The binder covers a long strip on a helical hairpin domain-containing protein from Lactococcus raffinolactis. This surface is mostly helical, with a short loop, and its hydrophobic side chains lie among charged ones.

Target sequence: MSHDNQHLVLHKNQYISKLDQIIKDFEYLSLKGVSTGQQFSDLKKQFEKQVHETEKELSVLDEKISCLNKIISAIDGLSSDDLRKVETSEAILSDLKIDKSTKRGDLNKTIEEVKFERQVLNEQFHDIVEKYKTYQGVKENVRDRENDTIKNKEVKR

Starting minibinder, 71 residues: MSAKEFRSRVIEMLANEGDDLSAKQFREALSLARFVKKNSDEVDPEEIDLVRQIADFYLFKFINGDEEEKQ

Predicted structure:
Amino acid sequence: MSHDNQHLVLHKNQYISKLDQIIKDFEYLSLKGVSTGQQFSDLKKQFEKQVHETEKELSVLDEKISCLNKIISAIDGLSSDDLRKVETSEAILSDLKIDKSTKRGDLNKTIEEVKFERQVLNEQFHDIVEKYKTYQGVKENVRDRENDTIKNKEVKR
Amino acid sequence: MSAKEFRSRVIEMLANEGDDLSAKQFREALSLARFVKKNSDEVDPEEIDLVRQIADFYLFKFINGDEEEKQ
Repeated sequence: MSHDNQHLVLHKNQYISKLDQIIKDFEYLSLKGVSTGQQFSDLKKQFEKQVHETEKELSVLDEKISCLNKIISAIDGLSSDDLRKVETSEAILSDLKIDKSTKRGDLNKTIEEVKFERQVLNEQFHDIVEKYKTYQGVKENVRDRENDTIKNKEVKR
Repeated sequence: MSAKEFRSRVIEMLANEGDDLSAKQFREALSLARFVKKNSDEVDPEEIDLVRQIADFYLFKFINGDEEEKQ
């Protein structure tokens, strides 16, 4: 046993880890059916569209939850001892075209359903974002390693 | 695969460094990288890192195609 053996094992494991990252990048592209530079560029556009569309859908669900919370608060306000709060609550329900006899329990069920839908979509959003980060990571990793690679490059014109 | 065959594949990849990349070259780079990882006990640490650098350069060429990045 020697100090060189322990040092060599640490260096080898570091190099294997770096090589494995490159293999994962290749495998990711292969899984996506990407084998040309044009296909790689097209993948970027696809991810950007998916991120934008999913973020927009999440915003719509957030607006629904906000609106449902306002309705529930107004329904609760109808039972207030404060006549100004009752009047304000009635105005809110009227503006939203909500029947004053609407049961709070039905609203609670609806908001929990929208929250669950939002939770599922948010998990999908995080998955899309992680895939986009992996795509961007492939490009960034290659650029960060550029000075350590064996290549020719024209640097001026 | 023998040490001679390994070096020959590395030299071949270096010789093709300046060529347009193809789906074949993509698969060959991945195949070599996987081979080195699988047989890492029989490959010197410096040779593992050389293959990583070559594969990474192929990814760079692959991602950027033939375009010059500067001016």

The binder's second and third helices meet target I22, I23, F26 and V142, with salt bridges to target D20, E27 and R145. All structures and outcomes here are computed, and none has been checked by experiment. Each mutant is made from the incumbent, the best design so far, and compared with it.

## Mutant 1: K70N

Binder K70 sits in the tail, without lasting target contact. What does K70N do?

Result: The replacement is predicted to be tolerated, and the incumbent stays. Asparagine also finds no partner, which probably explains the tie.

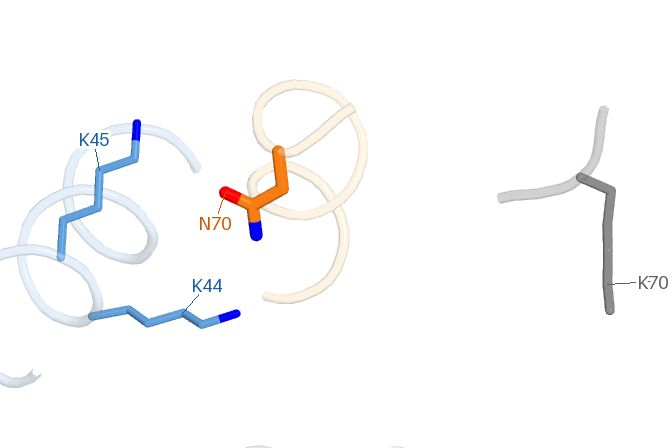
K70N near target K44 and K45, with the old binder overlaid on the new pose, the old side chain gray, the new one orange and target residues blue. Here and below, any dashes link polar atoms that lie close in one sampled model; a bond that most other predictions lack is treated as absent in the text.

## Mutant 2: S40T, L59F, Q71V

Binder S40, in helix 2, touches target I16 and makes a backbone hydrogen bond to target K12. Binder L59, in helix 3, meets target F26 and V142, while the terminal Q71 is free. How do S40T, L59F and Q71V fare together?

Result: The mutant ranks lower and is dropped. Its placement on the target is too uncertain to read contacts or blame any one replacement.

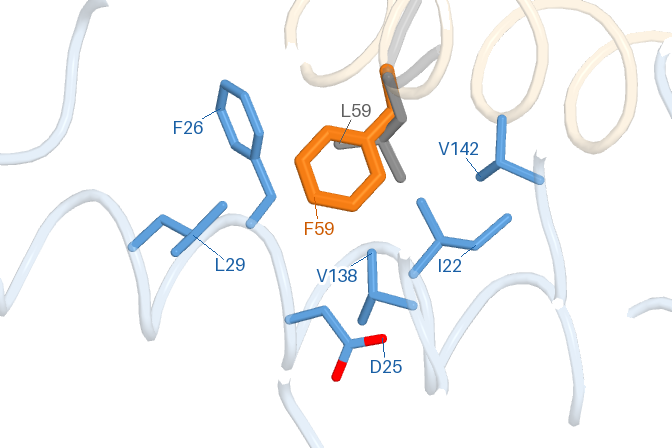
L59F among target I22, D25, F26, L29, V138 and V142.

## Mutant 3: D56H

Binder D56, in helix 3, touches target I22 and forms a salt bridge with R145. What follows from D56H?

Result: Predicted binding is about the same, so D56 stays. Histidine keeps target I22 and hydrogen-bonds to the backbone of V142, perhaps offsetting the lost bridge.

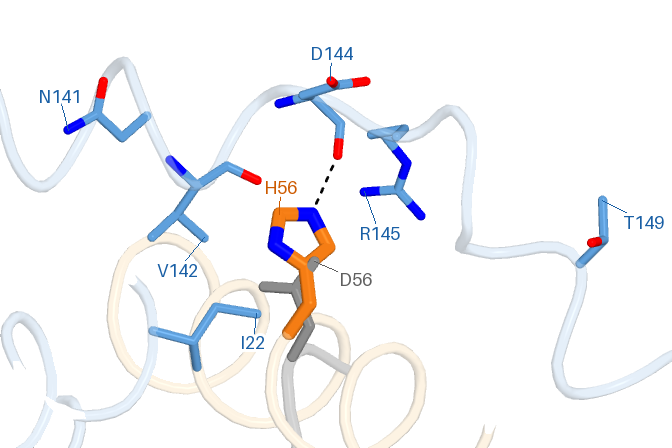
D56H beside target I22, V142 and R145.

## Mutant 4: N64D

Binder N64, late in helix 3, has no regular partner on the target. Does N64D matter?

Result: Predicted binding is far stronger, and this mutant becomes the incumbent. Aspartate has no partner either, although binder A55 now reaches target F26 and binder I63 reaches target R143. The added charge may suit this basic region, but direct contacts do not explain so large a gain.

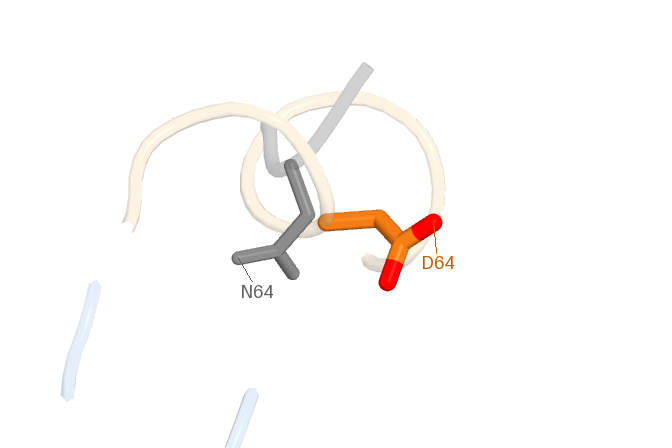
N64D, with no target residue near enough to draw.

## Mutant 5: L30F

Binder L30, in helix 2, rests against target F26. What happens with L30F?

Result: The modelled interface improves, and F30 is carried forward. The ring spans target F26 and E27, while binder R34 loses its salt bridge to that glutamate. Broader packing plausibly outweighs the lost charge pair.

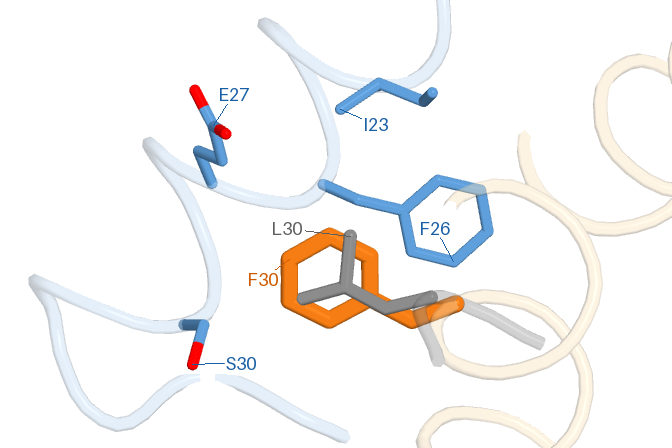
L30F beside target I23, F26, E27 and S30.

## Mutant 6: G65E

Binder G65, in helix 3, makes no persistent contact. What does G65E bring?

Result: The ranking hardly moves, and glycine stays. Glutamate only grazes target G37 and Q38, apparently too lightly to matter.

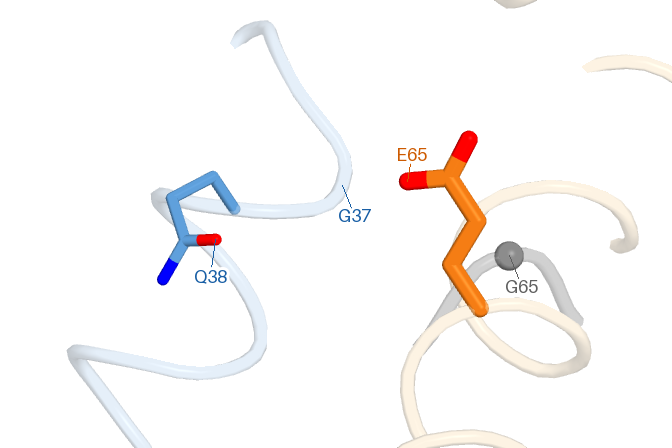
G65E near target G37 and Q38.

## Mutant 7: P45V

Binder P45 starts helix 3, against target K12 and Y15. How does P45V compare?

Result: It is predicted to be tolerated, leaving the incumbent in place. Valine keeps these neighbours and adds target L8. Elsewhere, binder E67 pairs with target R143 and binder R52 leaves target L19, so gains and losses may cancel.

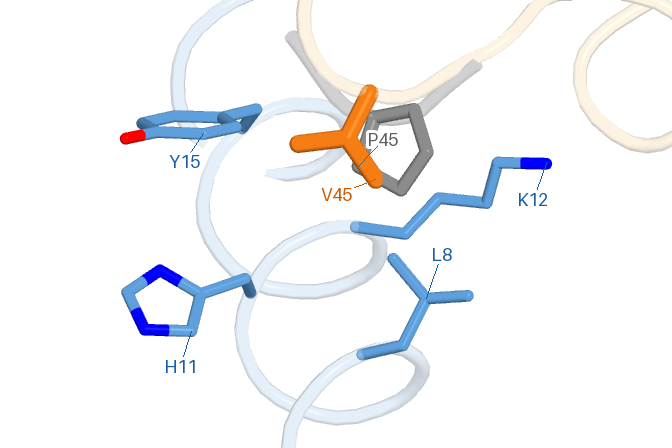
P45V beside target L8, H11, K12 and Y15.

## Mutant 8: F62I, D66E

In helix 3, binder F62 covers target L29, V34 through G37, and F40. Binder D66 touches target F40 and S41 and forms a salt bridge with K139. What comes of F62I with D66E?

Result: The pair ranks higher and is kept. Isoleucine covers a smaller patch, target S35, T36 and F40. Glutamate retains the aspartate's contacts and adds a bridge to target K44, while binder E67 pairs with target R143. Longer acidic reach is a plausible cause, though neither replacement is tested alone.

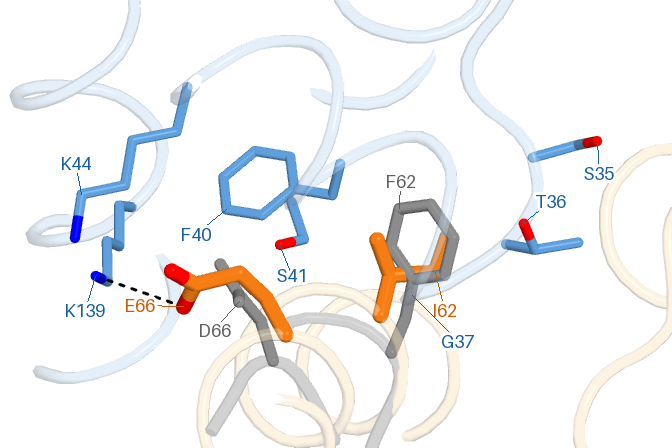
F62I and D66E with target S35, T36, F40, K44 and K139.

## Mutant 9: K37R, P45V, G65E

Binder K37, in helix 2, touches target I23 and forms a salt bridge with D20. Binder P45 now meets only target K12, and binder G65 brushes target G37. What do K37R, P45V and G65E do together?

Result: The combination is predicted to be advantageous and becomes the incumbent. Arginine keeps the lysine's contacts and adds target I16, valine meets target H11, K12 and Y15, and glutamate hydrogen-bonds to the backbone of target G37. The earlier ties for P45V and G65E point toward arginine, but the background has changed and the effect may be shared.

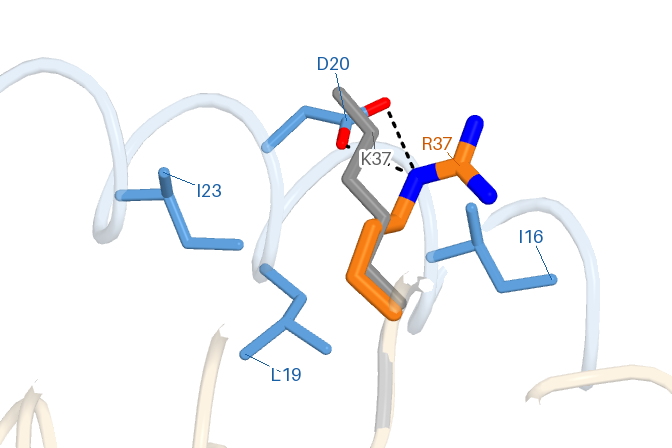
K37R beside target I16, L19, D20 and I23.

## Mutant 10: D44S

Binder D44, in the loop before helix 3, does not engage the target. Does D44S change anything?

Result: Predicted binding holds level, and D44 stays. Serine is likewise unengaged, and the contacts that nearby binder residues lose with target H11 and Y15 seem to cost little.

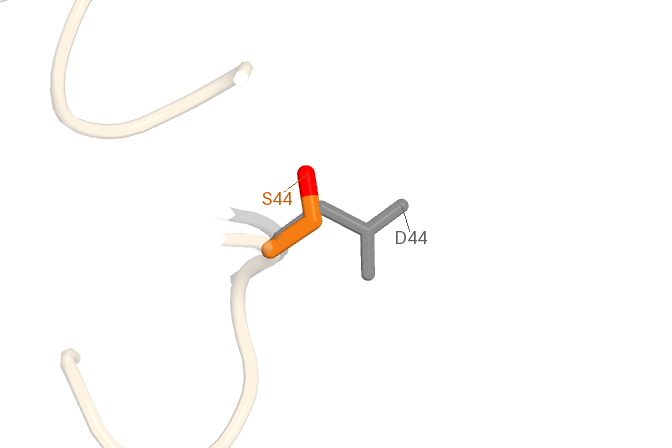
D44S, with no target residue in drawing range.

## Mutant 11: F26K, D64N

Binder F26, in helix 2, lies against the target's F26, L29 and S35. Binder D64 now sits near the like charge of target E146. What is the effect of F26K with D64N?

Result: The modelled interface deteriorates sharply, and the mutant is discarded. Lysine hydrogen-bonds to the backbone of target V34 but loses L29, and asparagine only skims target R143. Binder A29 and A33 lose their hold on target F26 and I23. A charge in a hydrophobic patch may hurt, but D64N also undoes a large gain, so the blame cannot be divided.

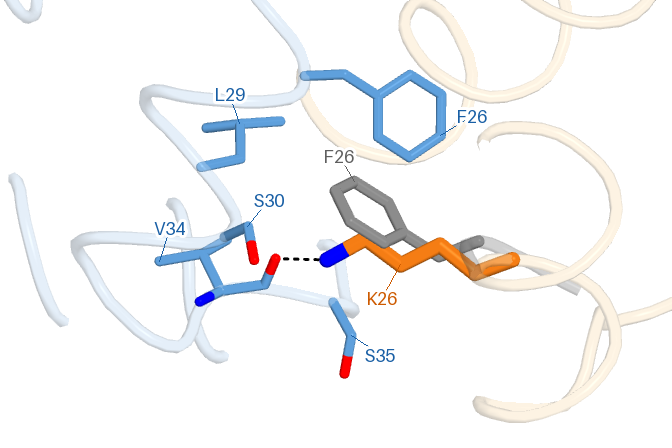
F26K beside target F26, L29, V34 and S35.

## Mutant 12: L59K, E66R

Binder L59 nestles among target I22, F26 and V142, while binder E66 bridges target K44 and K139. How do L59K and E66R fare?

Result: Predicted binding is far weaker, and the incumbent stands. The binder shifts, lysine forms a salt bridge with target D25, and arginine holds none of the glutamate's contacts. Burying a charge at 59 and repelling the target's lysines at 66 could each contribute.

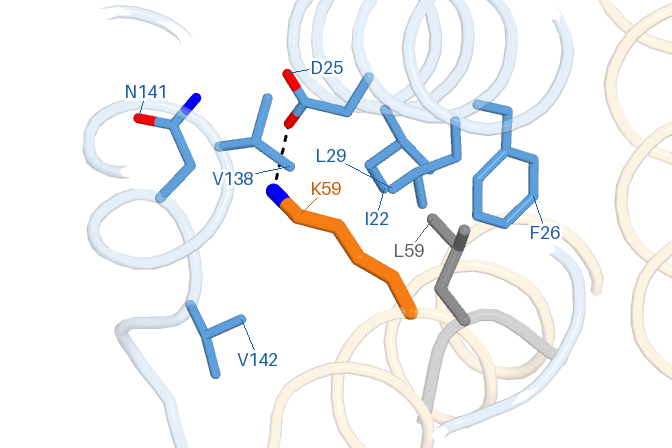
L59K among target I22, D25, F26, N141 and V142.

## Mutant 13: D56Q, F60V

Binder D56 pairs with target R145, and binder F60, a turn along helix 3, covers target V142, R145 and E146. What about D56Q with F60V?

Result: The mutant ranks about level and is not adopted. Glutamine hydrogen-bonds to target R145 and the backbone of V142, possibly standing in for the salt bridge. Valine still reaches target V142 and E146.

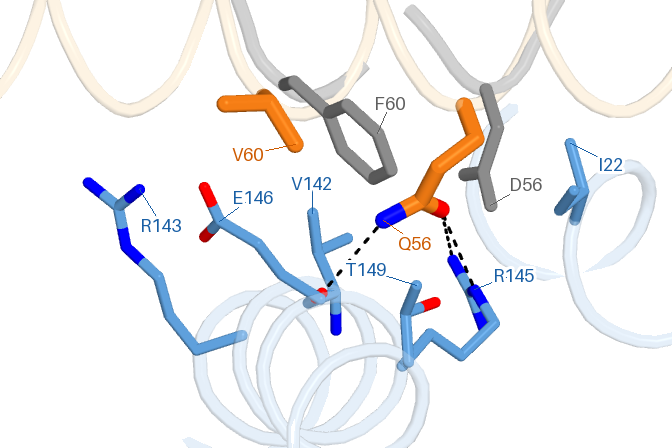
D56Q and F60V near target I22, V142, R145 and E146.

## Mutant 14: F60V

What does F60V do alone, removing the binder's ring from target V142, R145 and E146?

Result: It is expected neither to help nor to hurt, so F60 stays. Valine loses target R145 but keeps V142 and E146, suggesting that a smaller hydrophobic group suffices.

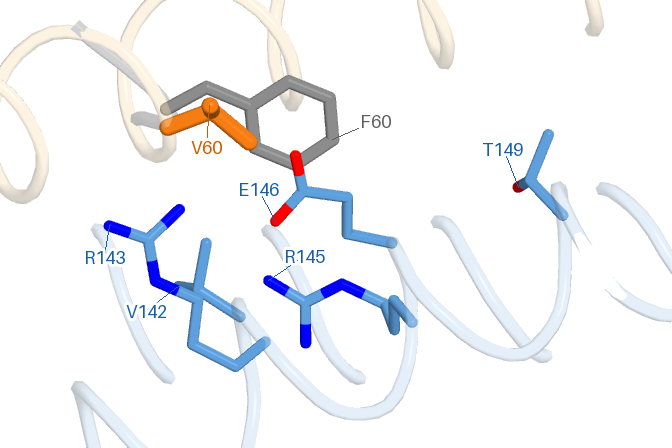
F60V near target V142, R145 and E146.

## Mutant 15: A33Y

Binder A33, in helix 2, sets its methyl group against target I23. What happens with A33Y?

Result: The replacement is predicted to be damaging, and alanine stays. Tyrosine touches target L19 and I23 and hydrogen-bonds to D20, yet binder R37 loses target I23 and binder S40 loses target I16. Despite other new contacts, the bulky ring probably disturbs its neighbours' fit.

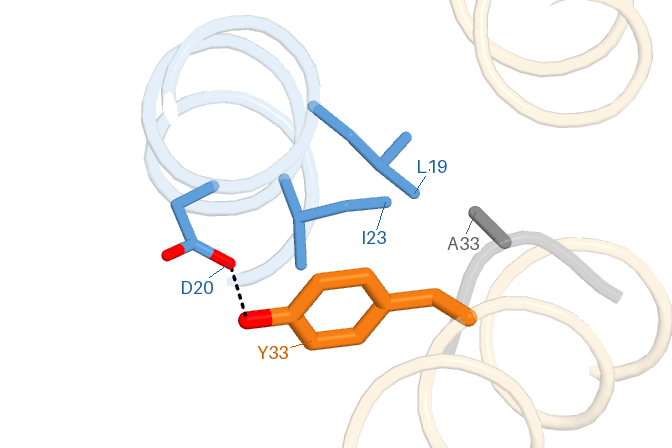
A33Y beside target L19, D20 and I23.

## Mutant 16: R27Y

Binder R27, in helix 2, has no settled target contact. Does R27Y make a difference?

Result: Predicted binding is essentially unchanged, and R27 stays. Tyrosine hydrogen-bonds to target S30 and touches S35, contacts perhaps too peripheral to add much.

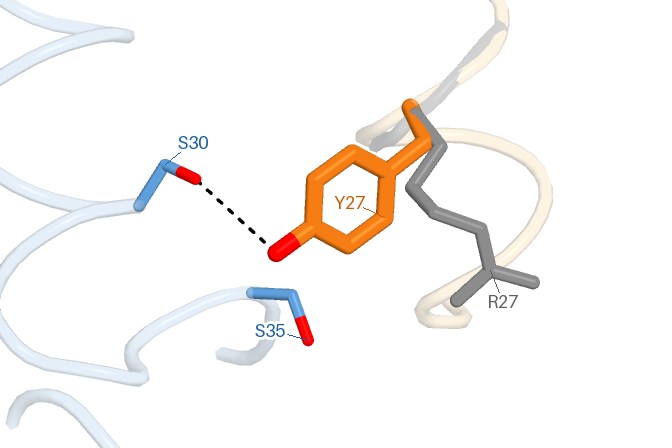
R27Y near target S30 and S35.

## The best design

Mutant 9 is the overall best, ranking far higher than the start, with a confidently predicted interface. It carries L30F, K37R, P45V, F62I, N64D, G65E and D66E.

Final sequence: MSAKEFRSRVIEMLANEGDDLSAKQFREAFSLARFVRKNSDEVDVEEIDLVRQIADFYLFKIIDEEEEEKQ

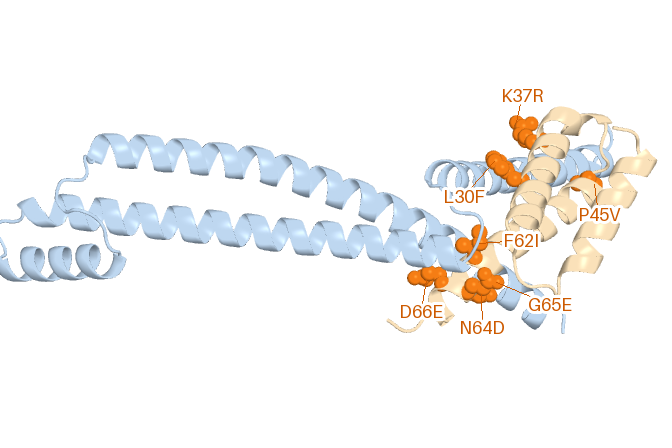
The final complex, with the target pale blue, the binder pale orange and side chains that differ from the start as orange spheres.

## What does this target want from a binder?

The predictions favor a hydrophobic centre: binder F26, F30 and L59 around target F26, binder I62 and I63 against target F40, and a small residue at binder 33 facing target I23. Nearby, the best design sets a long basic side chain, R37, against target D20.

They also favor an acidic end to helix 3. Binder E66, E67 and E69 pair with target K44, K139, R143 and K45, and aspartate at binder 64 gives the largest single predicted gain without a salt bridge of its own. There is more freedom at binder 56, which accepts histidine or glutamine, at 45 and 60, which accept valine, and at 27, 44 and 70.

The predictions argue against bulk at binder 33. On the evidence of combined replacements only, they also discourage positive charge at binder 26, 59 and 66, where an added hydrogen bond or salt bridge need not mean a better modelled interface.